Mutating a minibinder against alpha-ribazole phosphatase

The target is alpha-ribazole phosphatase from Solibacillus: MSKIINYYRHGETVWNKEGRLQGWLNSDLTTEGIEQAMSVKWNPQIVFSSDLNRALQTAHLMFPNRTIHKSKNLREIHLGHWQGSYIKDLQQDDQYLCYLNTPDLFVNTTQESFNDVTKRMLGFHEYLLQLPYERIAVVSHGVAIACLFAGIHKQPYKQLWDYLLNGAACFSVEGDIQQLQSNIK

The starting binder is: DELDEEDVEELIEILEERNGSASFELQGEQHWALLNKKTRKVVVVDGDGARVMISNDELEEIIEILQNQ

Folding the sequences together gives this model.
């Protein structure tokens, strides 16, 4: 049985445009973010989304005739005390510079680690592989999907930012169920 | 992807004039260039504050955008 799982990043939000960090906080989609979401043309059998409103708004726009199944496991990385801060104000923050430049050396302080995110995203991915659906859509977030990519491909976080998606872009996982299940063991 | 050293230095000089950071639109989305003043290295981030890996063509585009602001 062949399966396709499409992981979509949510559309652009107001805080994305302002350079204000969200994590588990939220802001509404911009007009551009709405257009990004509405441009998606795919017919999934079932749709899952992060429960953070920017992802949920995106999912409703992408798949207006589908029930959207929410999960907290699909959330963006929790950014701790960085949440609500402007990017420019973190320019000299040594922890933030480590997060950006040496993600493999970044240690958990007041927020989720990359391993925490990878674990919950892989767990959800494994759950989806057990479902009897051939076409599954998932709306999630940039860092969360990058961590999933690293987890699926068993890559260290040194190159984490190579896996980052833009806008409402999609990371697609496709193949035979037995092969897909073997890849994550 | 190895970035052109002359272009990187030009971007650094632009950022030094702007207190170490500048914002710009790349491919329709807002981005920021941040200069680490201790190491003189530059990183580009998106609106989620995550690092964006840029090509040499994008580096040239960023410089041109910032010079016209």
């Amino acid at each position: 049985m062949s399966k396709i799982i499409n992981y979509y990043r949510h559309g652009e939000t107001v805080w994305n445009k302002e350079g204000r960090l969200q994590g588990w906080l939220n802001s509404d989609l911009t007009t551009e973010g709405i257009e990004q979401a509405m441009s998606v043309k795919w017919n999934p059998q079932i749709v899952f989304s992060s429960d953070l409103n920017r992802a949920l708004q995106t999912a409703h726009l992408m798949f207006p005739n589908r029930t959207i199944h929410k999960s907290k496991n699909l959330r963006e990385i929790h950014l701790g005390h960085w949440q609500g801060s402007y990017i420019k104000d973190l320019q000299q923050d040594d922890q933030y510079l480590c997060y950006l430049n040496t993600p493999d050396l970044f240690v958990n302080t007041t927020q989720e680690s990359f391993n925490d995110v990878t674990k919950r995203m892989l767990g959800f991915h494994e759950y989806l592989l057990q479902l009897p659906y051939e076409r599954i859509a998932v709306v999630s977030h940039g860092v969360a999907i990058a961590c999933l990519f690293a987890g699926i491909h068993k890559q260290p976080y040194k190159q984490l930012w190579d896996y980052l998606l833009n806008g409402a872009a999609c990371f697609s996982v496709e193949g035979d169920i037995q092969q897909l299940q073997s890849n994550i063991k | 992807d190895e970035l052109d050293e002359e272009d990187v230095e030009e971007l650094i000089e632009i950022l030094e004039e702007r207190n170490g950071s500048a914002s710009f639109e790349l491919q329709g989305e807002q981005h920021w260039a941040l200069l680490n003043k201790k190491t003189r290295k530059v990183v580009v981030v998106d609106g989620d504050g995550a690092r964006v890996m840029i090509s040499n063509d994008e580096l040239e585009e960023i410089i041109e955008i910032l010079q016209n602001q």

Every structure here, and every call on whether binding rises, falls or holds, comes from computation rather than measurement.

1. Q: In a binder loop, Ala50 rests against target Trp161 and Leu164, and Val52 grazes Leu164. Should p.Ala50Asn/p.Val52Ala be considered a gain-of-binding variant? A: No, it is predicted to lose a great deal of binding, so the starting design remains the baseline. The variant cannot be placed reliably on the target. A larger, polar asparagine may suit this greasy spot poorly, though the shortened side chain at 52 could contribute.

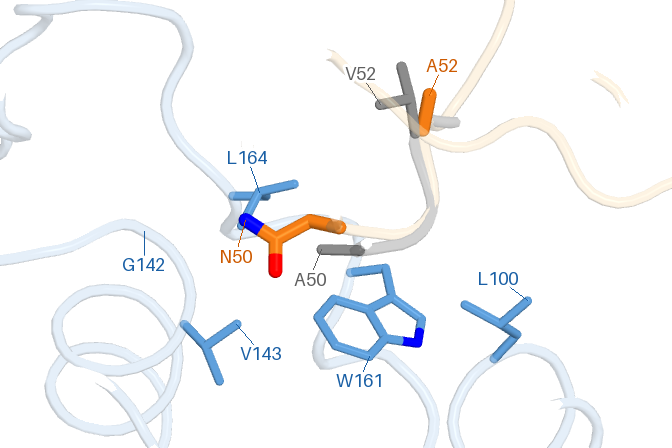
p.Ala50Asn/p.Val52Ala is overlaid on the baseline pose near target Trp161 and Leu164, with old side chains gray, new ones orange and target residues blue. Each close-up shows one of several predicted models, with close polar atoms joined by dashes; the text goes by what most predictions agree on, which may be fewer bonds.

2. Q: Binder Lys38 brushes target Asp94, while Val45, in the binder's third strand, sits against target Ile87 and Leu100. Which direction does binding move with p.Lys38Arg/p.Val45Trp? A: Steeply downward, by prediction, with no dependable bound structure. Arginine keeps the charge, so the likelier culprit is tryptophan, crowding a space that valine fits.

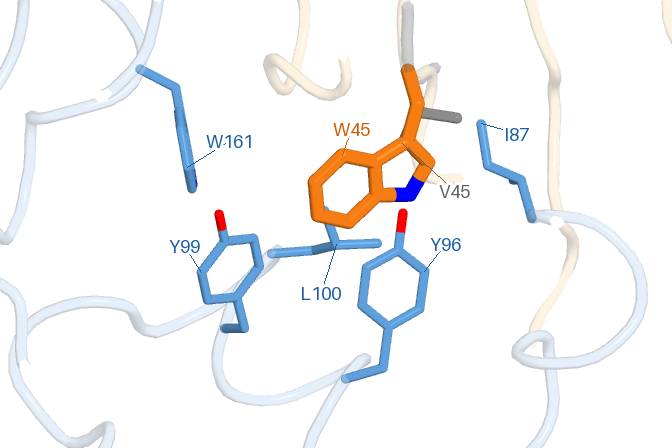
p.Val45Trp is overlaid on the baseline pose near target Ile87, Tyr96 and Leu100.

3. Q: Binder Glu29 hydrogen-bonds to target Gly167's backbone, and Leu35's backbone to target Gln91. Binder Gly47 skims the target around Asn16 and Ile87, and Ala50 meets Trp161 and Leu164. Is binding preserved, improved or reduced following p.Glu29Lys/p.Leu35Met/p.Gly47Ser/p.Ala50Ser? A: Greatly reduced in the model, which finds no convincing placement. Reversing the charge at 29 or making 50 polar could each hurt, but the causes cannot be separated.

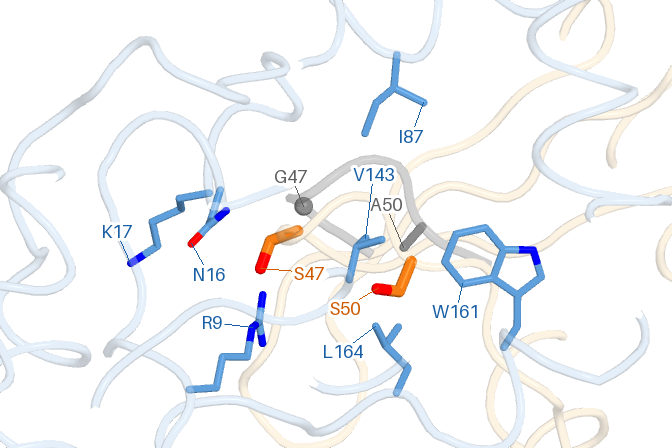
p.Ala50Ser/p.Gly47Ser is overlaid on the baseline pose near target Asn16, Trp161 and Leu164.

4. Q: Binder Leu35 bonds through its backbone to target Gln91. Binder Asp48 forms a salt bridge with target Arg9 and a hydrogen bond with Asn16, but lies near the like-charged Glu76. What is the verdict on p.Leu35Glu/p.Asp48Pro: tighter, looser or the same? A: Much looser, as predicted, and the binding mode becomes uncertain. Proline cannot replace aspartate's side-chain bonds and may distort the loop; the new charge at 35 could also matter.

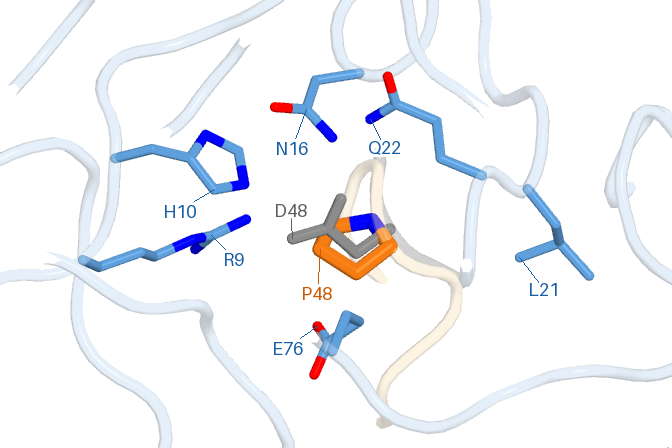
p.Asp48Pro is shown with target Arg9, Asn16 and Glu76.

5. Q: Neither Lys41 in the binder's third strand nor Gln67 in its second helix keeps contact with the target. Does p.Lys41His/p.Gln67Glu improve binding, or is it a liability? A: It is a large predicted liability, leaving no trustworthy complex. The contacts do not explain this. Both mutations make an acidic binder more negative, which might affect its fold or its approach to the target.

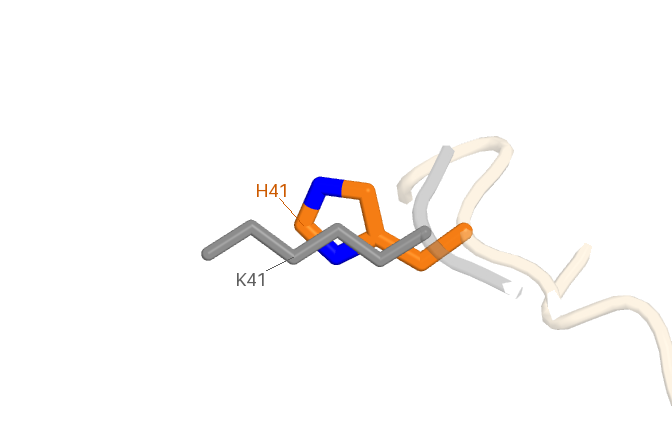
p.Lys41His is shown, with no target residue close enough to draw.

6. Q: Binder Gly47 lightly touches the target around Asn16. Binder Arg51 lies along target Leu100 and Trp161 and hydrogen-bonds to Asn101. Is p.Gly47Asp/p.Arg51Phe favourable or unfavourable for binding? A: Strongly unfavourable in the prediction, with no settled pose. A rigid ring may fit worse than arginine's flexible chain, and losing glycine may strain the loop.

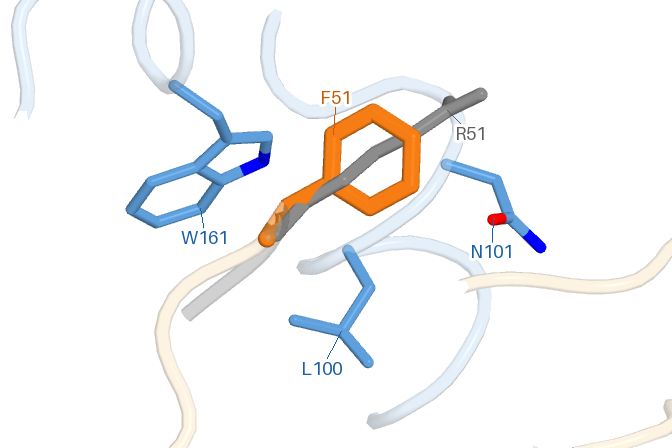
p.Arg51Phe is shown with target Leu100, Asn101 and Trp161.

7. Q: Binder Asp7, Glu17 and Leu26 make no lasting target contact, while Gln30, in the second strand, leans on target Lys17. Should p.Asp7Thr/p.Glu17Ala/p.Leu26Phe/p.Gln30Arg count as a gain-of-binding variant? A: No, it loses predicted binding, and the starting design is still the baseline. Arg30 stays against target Lys17, and the other mutated residues remain off the interface. Bringing positive charges together is a plausible cost, though untested alone.

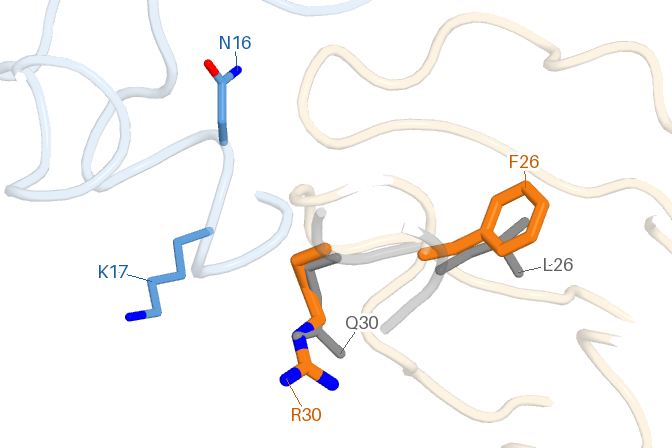
p.Gln30Arg/p.Leu26Phe is shown with target Asn16 and Lys17.

8. Q: Binder Ser21 grazes target Lys88 and Gln91, Glu29 bonds to Gly167, Gly47 skirts Asn16, and Arg51 contacts Leu100, Asn101 and Trp161. Which way does binding move with p.Ser21Met/p.Glu29Phe/p.Gly47Arg/p.Arg51Tyr? A: Far downward in the model, with no credible docking. Added bulk may crowd several sites. This is another loss involving a ring at 51, but again glycine 47 changes alongside it.

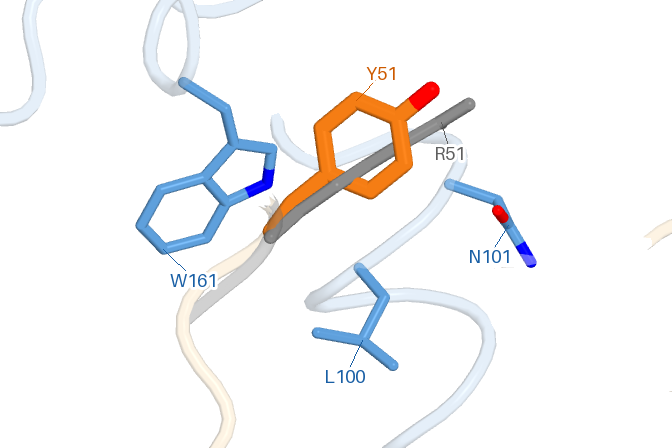
p.Arg51Tyr is overlaid on the baseline pose near target Leu100, Asn101 and Trp161.

9. Q: Binder Asp4 and Gln67 have no steady target partner. Gln30 leans on target Lys17, and Arg51 meets target Leu100, Trp161 and Asn101. Is binding preserved, improved or reduced following p.Asp4Ser/p.Gln30Met/p.Arg51Lys/p.Gln67Lys? A: Improved, by prediction, and this variant becomes the baseline. Met30 keeps the Lys17 contact, and Lys51 keeps Leu100 and Trp161 without bonding to Asn101. Binder Leu35's backbone and Lys37 now reach target Gln92. Meanwhile, binder Asp46 loses its salt bridge to target Arg9, and Met53 leaves target Trp161 and Asp162. Uncharged methionine may suit the hydrocarbon stem of Lys17, but no single mutation can be credited.

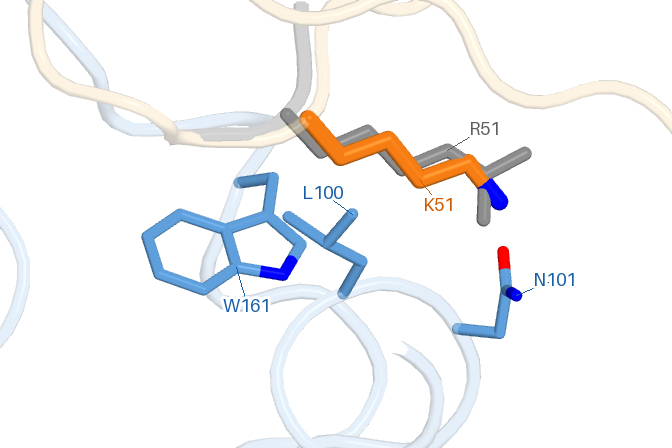
p.Arg51Lys is shown with target Leu100, Asn101 and Trp161.

10. Q: Binder Val43 touches target Leu100, and Gly47's backbone now hydrogen-bonds to target Asn16. What is the verdict on p.Val43Ile/p.Gly47Asp: tighter, looser or the same? A: Predicted to be looser. Ile43 keeps Leu100, and Asp47 keeps the backbone bond and pairs with target Arg9, but approaches the like-charged Glu12. Binder Lys51 gains a bond to target Asn101, while binder Lys37, Asp48 and Ala50 lose their links to target Gln92, Asn16 and Leu164, respectively. Repulsion and a shifted loop may outweigh the new salt bridge.

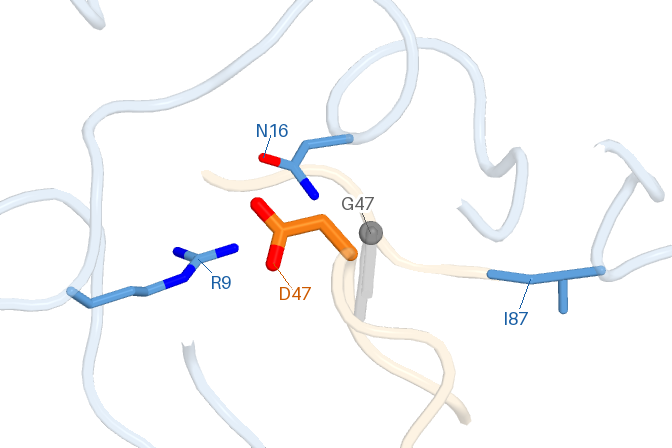
p.Gly47Asp is shown with target Arg9, Asn16 and Ile87.

11. Q: Binder Glu29 now only brushes the target around Gly167, and Asp46 grazes Ile87 and Leu164. Binder Lys37 rests on target Gln92, and Val43 on Leu100. Does p.Glu29Asp/p.Lys37Glu/p.Val43Met/p.Asp46Leu improve binding, or is it a liability? A: It is a severe liability in the model, and its position on the target is unresolved. The charge reversal at 37 and the longer side chain at 43 are both possible causes.

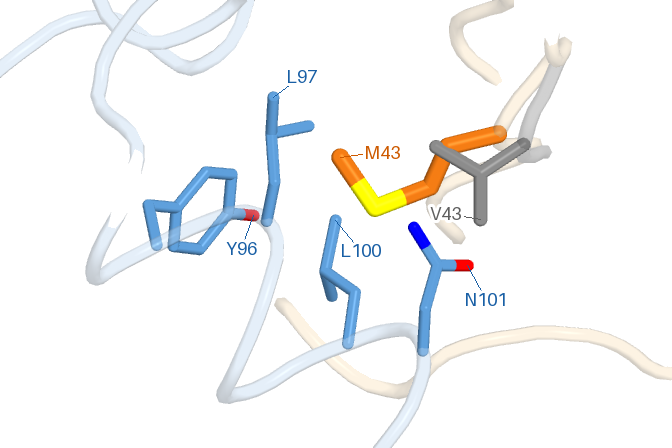
p.Val43Met is overlaid on the baseline pose near target Leu97 and Leu100.

12. Q: Binder Asp46 skims target Ile87 and Leu164, while Asp48 bonds to target Arg9 and Asn16 close to Glu76. Is p.Asp46His/p.Asp48Met favourable or unfavourable? A: Unfavourable for predicted binding. His46 only grazes target Arg9 and Ile87, and Met48 settles against Arg9, Gly142 and Leu164. Binder Lys51 gains a bond to target Asn101, but Gly47 loses its bond to Asn16. As with proline earlier, aspartate's polar bonds are gone, and they seem worth more than relief from Glu76.

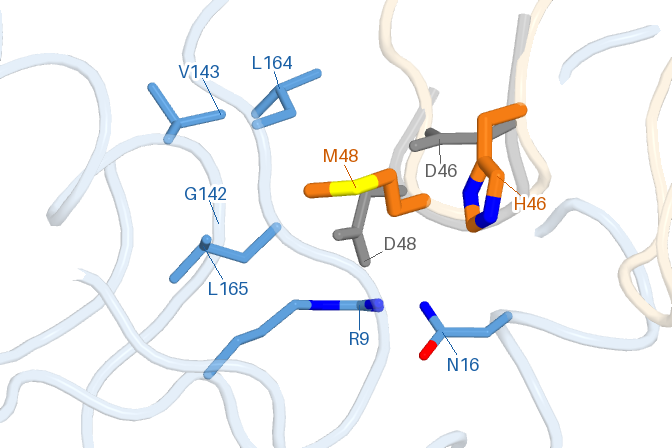
p.Asp48Met/p.Asp46His is shown with target Arg9, Asn16, Gly142 and Leu164.

13. Q: Binder Trp32, in the second strand, covers target Lys17, Glu18, Gly19 and Ile87, and Gly47 bonds to target Asn16. Should p.Trp32Tyr/p.Gly47Glu be considered a gain-of-binding variant? A: No, the predicted loss is large, with no reliable pose. Tyrosine probably covers less of this patch. Every replacement of Gly47 has also accompanied a loss, suggesting that the loop prefers glycine, though it never changes alone.

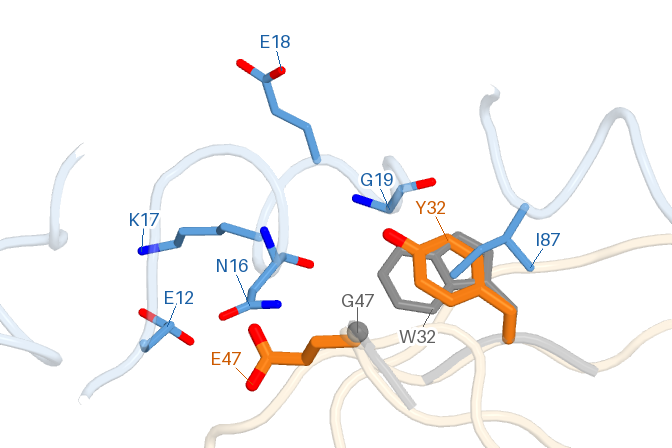
p.Trp32Tyr/p.Gly47Glu is shown with target Glu12, Asn16, Lys17 and Ile87.

14. Q: Leu26 in the binder's first strand and Glu60 in its second helix both lack steady target contacts. Which direction does binding move with p.Leu26Phe/p.Glu60Lys? A: Upward, by prediction, and both mutations join the baseline. Neither new residue engages the target, so contacts offer no explanation. Better internal packing or less negative charge might help. Phe26 also appears in the weaker seventh variant, so it does not guarantee a gain.

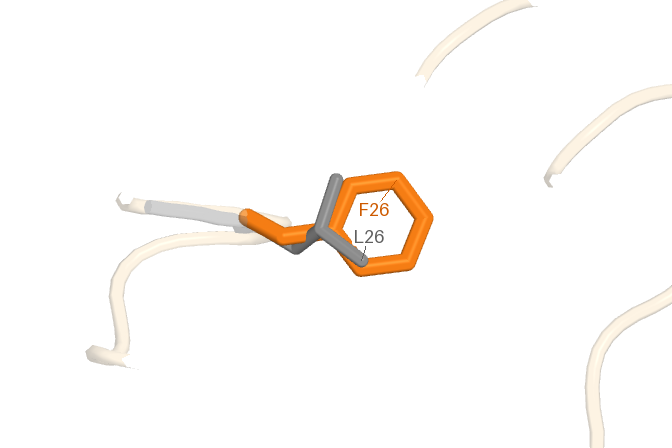
p.Leu26Phe is shown, with no target residue near enough to draw.

15. Q: In the binder's second strand, Leu34 lies against target Ile87 and Asn36 against target Leu97. Is binding preserved, improved or reduced following p.Leu34Glu/p.Asn36Gln? A: Sharply reduced in the model. Glu34 touches target Ile87, Lys88 and Gln91, and Gln36 keeps Leu97 while bonding to Asn101. Binder Glu29 and Lys38 gain salt bridges to target Arg9 and Asp94, respectively, but Leu35 loses its backbone bond to Gln92. Pressing a charge against nonpolar Ile87 may cost more than the added contacts return.

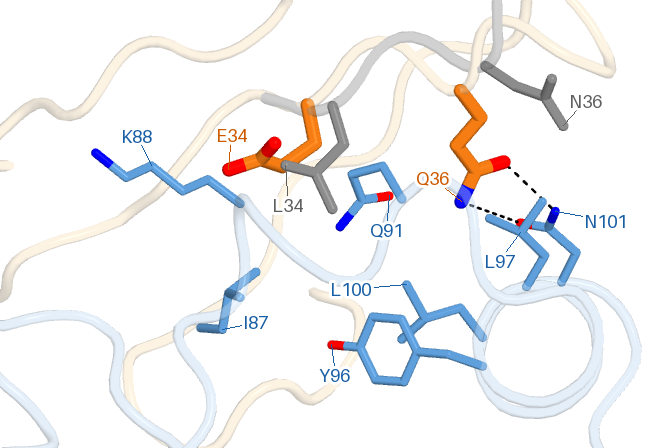
p.Leu34Glu/p.Asn36Gln is shown with target Ile87, Lys88, Leu97 and Asn101.

16. Q: Binder Gln27, in a loop, and Val42, in the third strand, hold no steady contact with the target. What is the verdict on p.Gln27Glu/p.Val42Pro: tighter, looser or the same? A: About the same, as predicted, and the baseline is kept. Both positions stay off the interface, which may explain the tolerance. Binder Lys37 gains a backbone bond to target Gln92, and Lys38 a salt bridge to Asp94, without evident benefit.

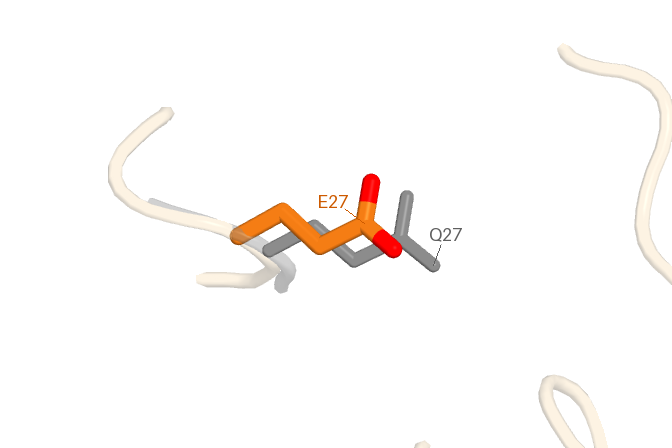
p.Gln27Glu is shown, with no target residue within drawing range.

The best design is variant 14, which carries p.Asp4Ser/p.Leu26Phe/p.Gln30Met/p.Arg51Lys/p.Glu60Lys/p.Gln67Lys and is predicted to bind far better than the start: DELSEEDVEELIEILEERNGSASFEFQGEMHWALLNKKTRKVVVVDGDGAKVMISNDELKEIIEILKNQ

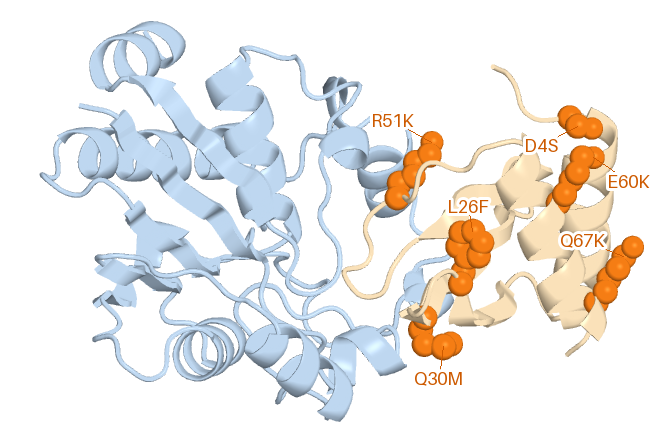
The whole final complex is shown with the target pale blue, the binder pale orange and side chains that differ from the start as orange spheres.

Because mutations came in groups, the preferences at individual positions are inferences. On the binder's strands, the predictions favor nonpolar side chains that fit closely: Trp32 across target Lys17 to Gly19 and Ile87, Leu34 on Ile87, Val43 and Val45 on Leu100, and Met30 along Lys17. Around these, binder Asn36 meets target Leu97, Glu29 bonds to Gly167, and the backbones of Gly20 and Leu35 hold Gln91, with Leu35 also reaching Gln92.

In the binder's loop, they favor glycine at 47, whose backbone bonds to target Asn16, and aspartate at 48 for Arg9 and Asn16. The untested Gly49 bonds to target Tyr96. Target Trp161 is met by a small, nonpolar Ala50, a flexible Lys51 and Met53, whose contact is back in the final model.

The predictions argue against extra bulk at binder positions 43 and 45, any side chain at 47, polar groups at 50, rings at 51, a positive charge at 30 and a negative one at 34. Both gains also make the binder less negative away from the interface, while new salt bridges never suffice to improve predicted binding.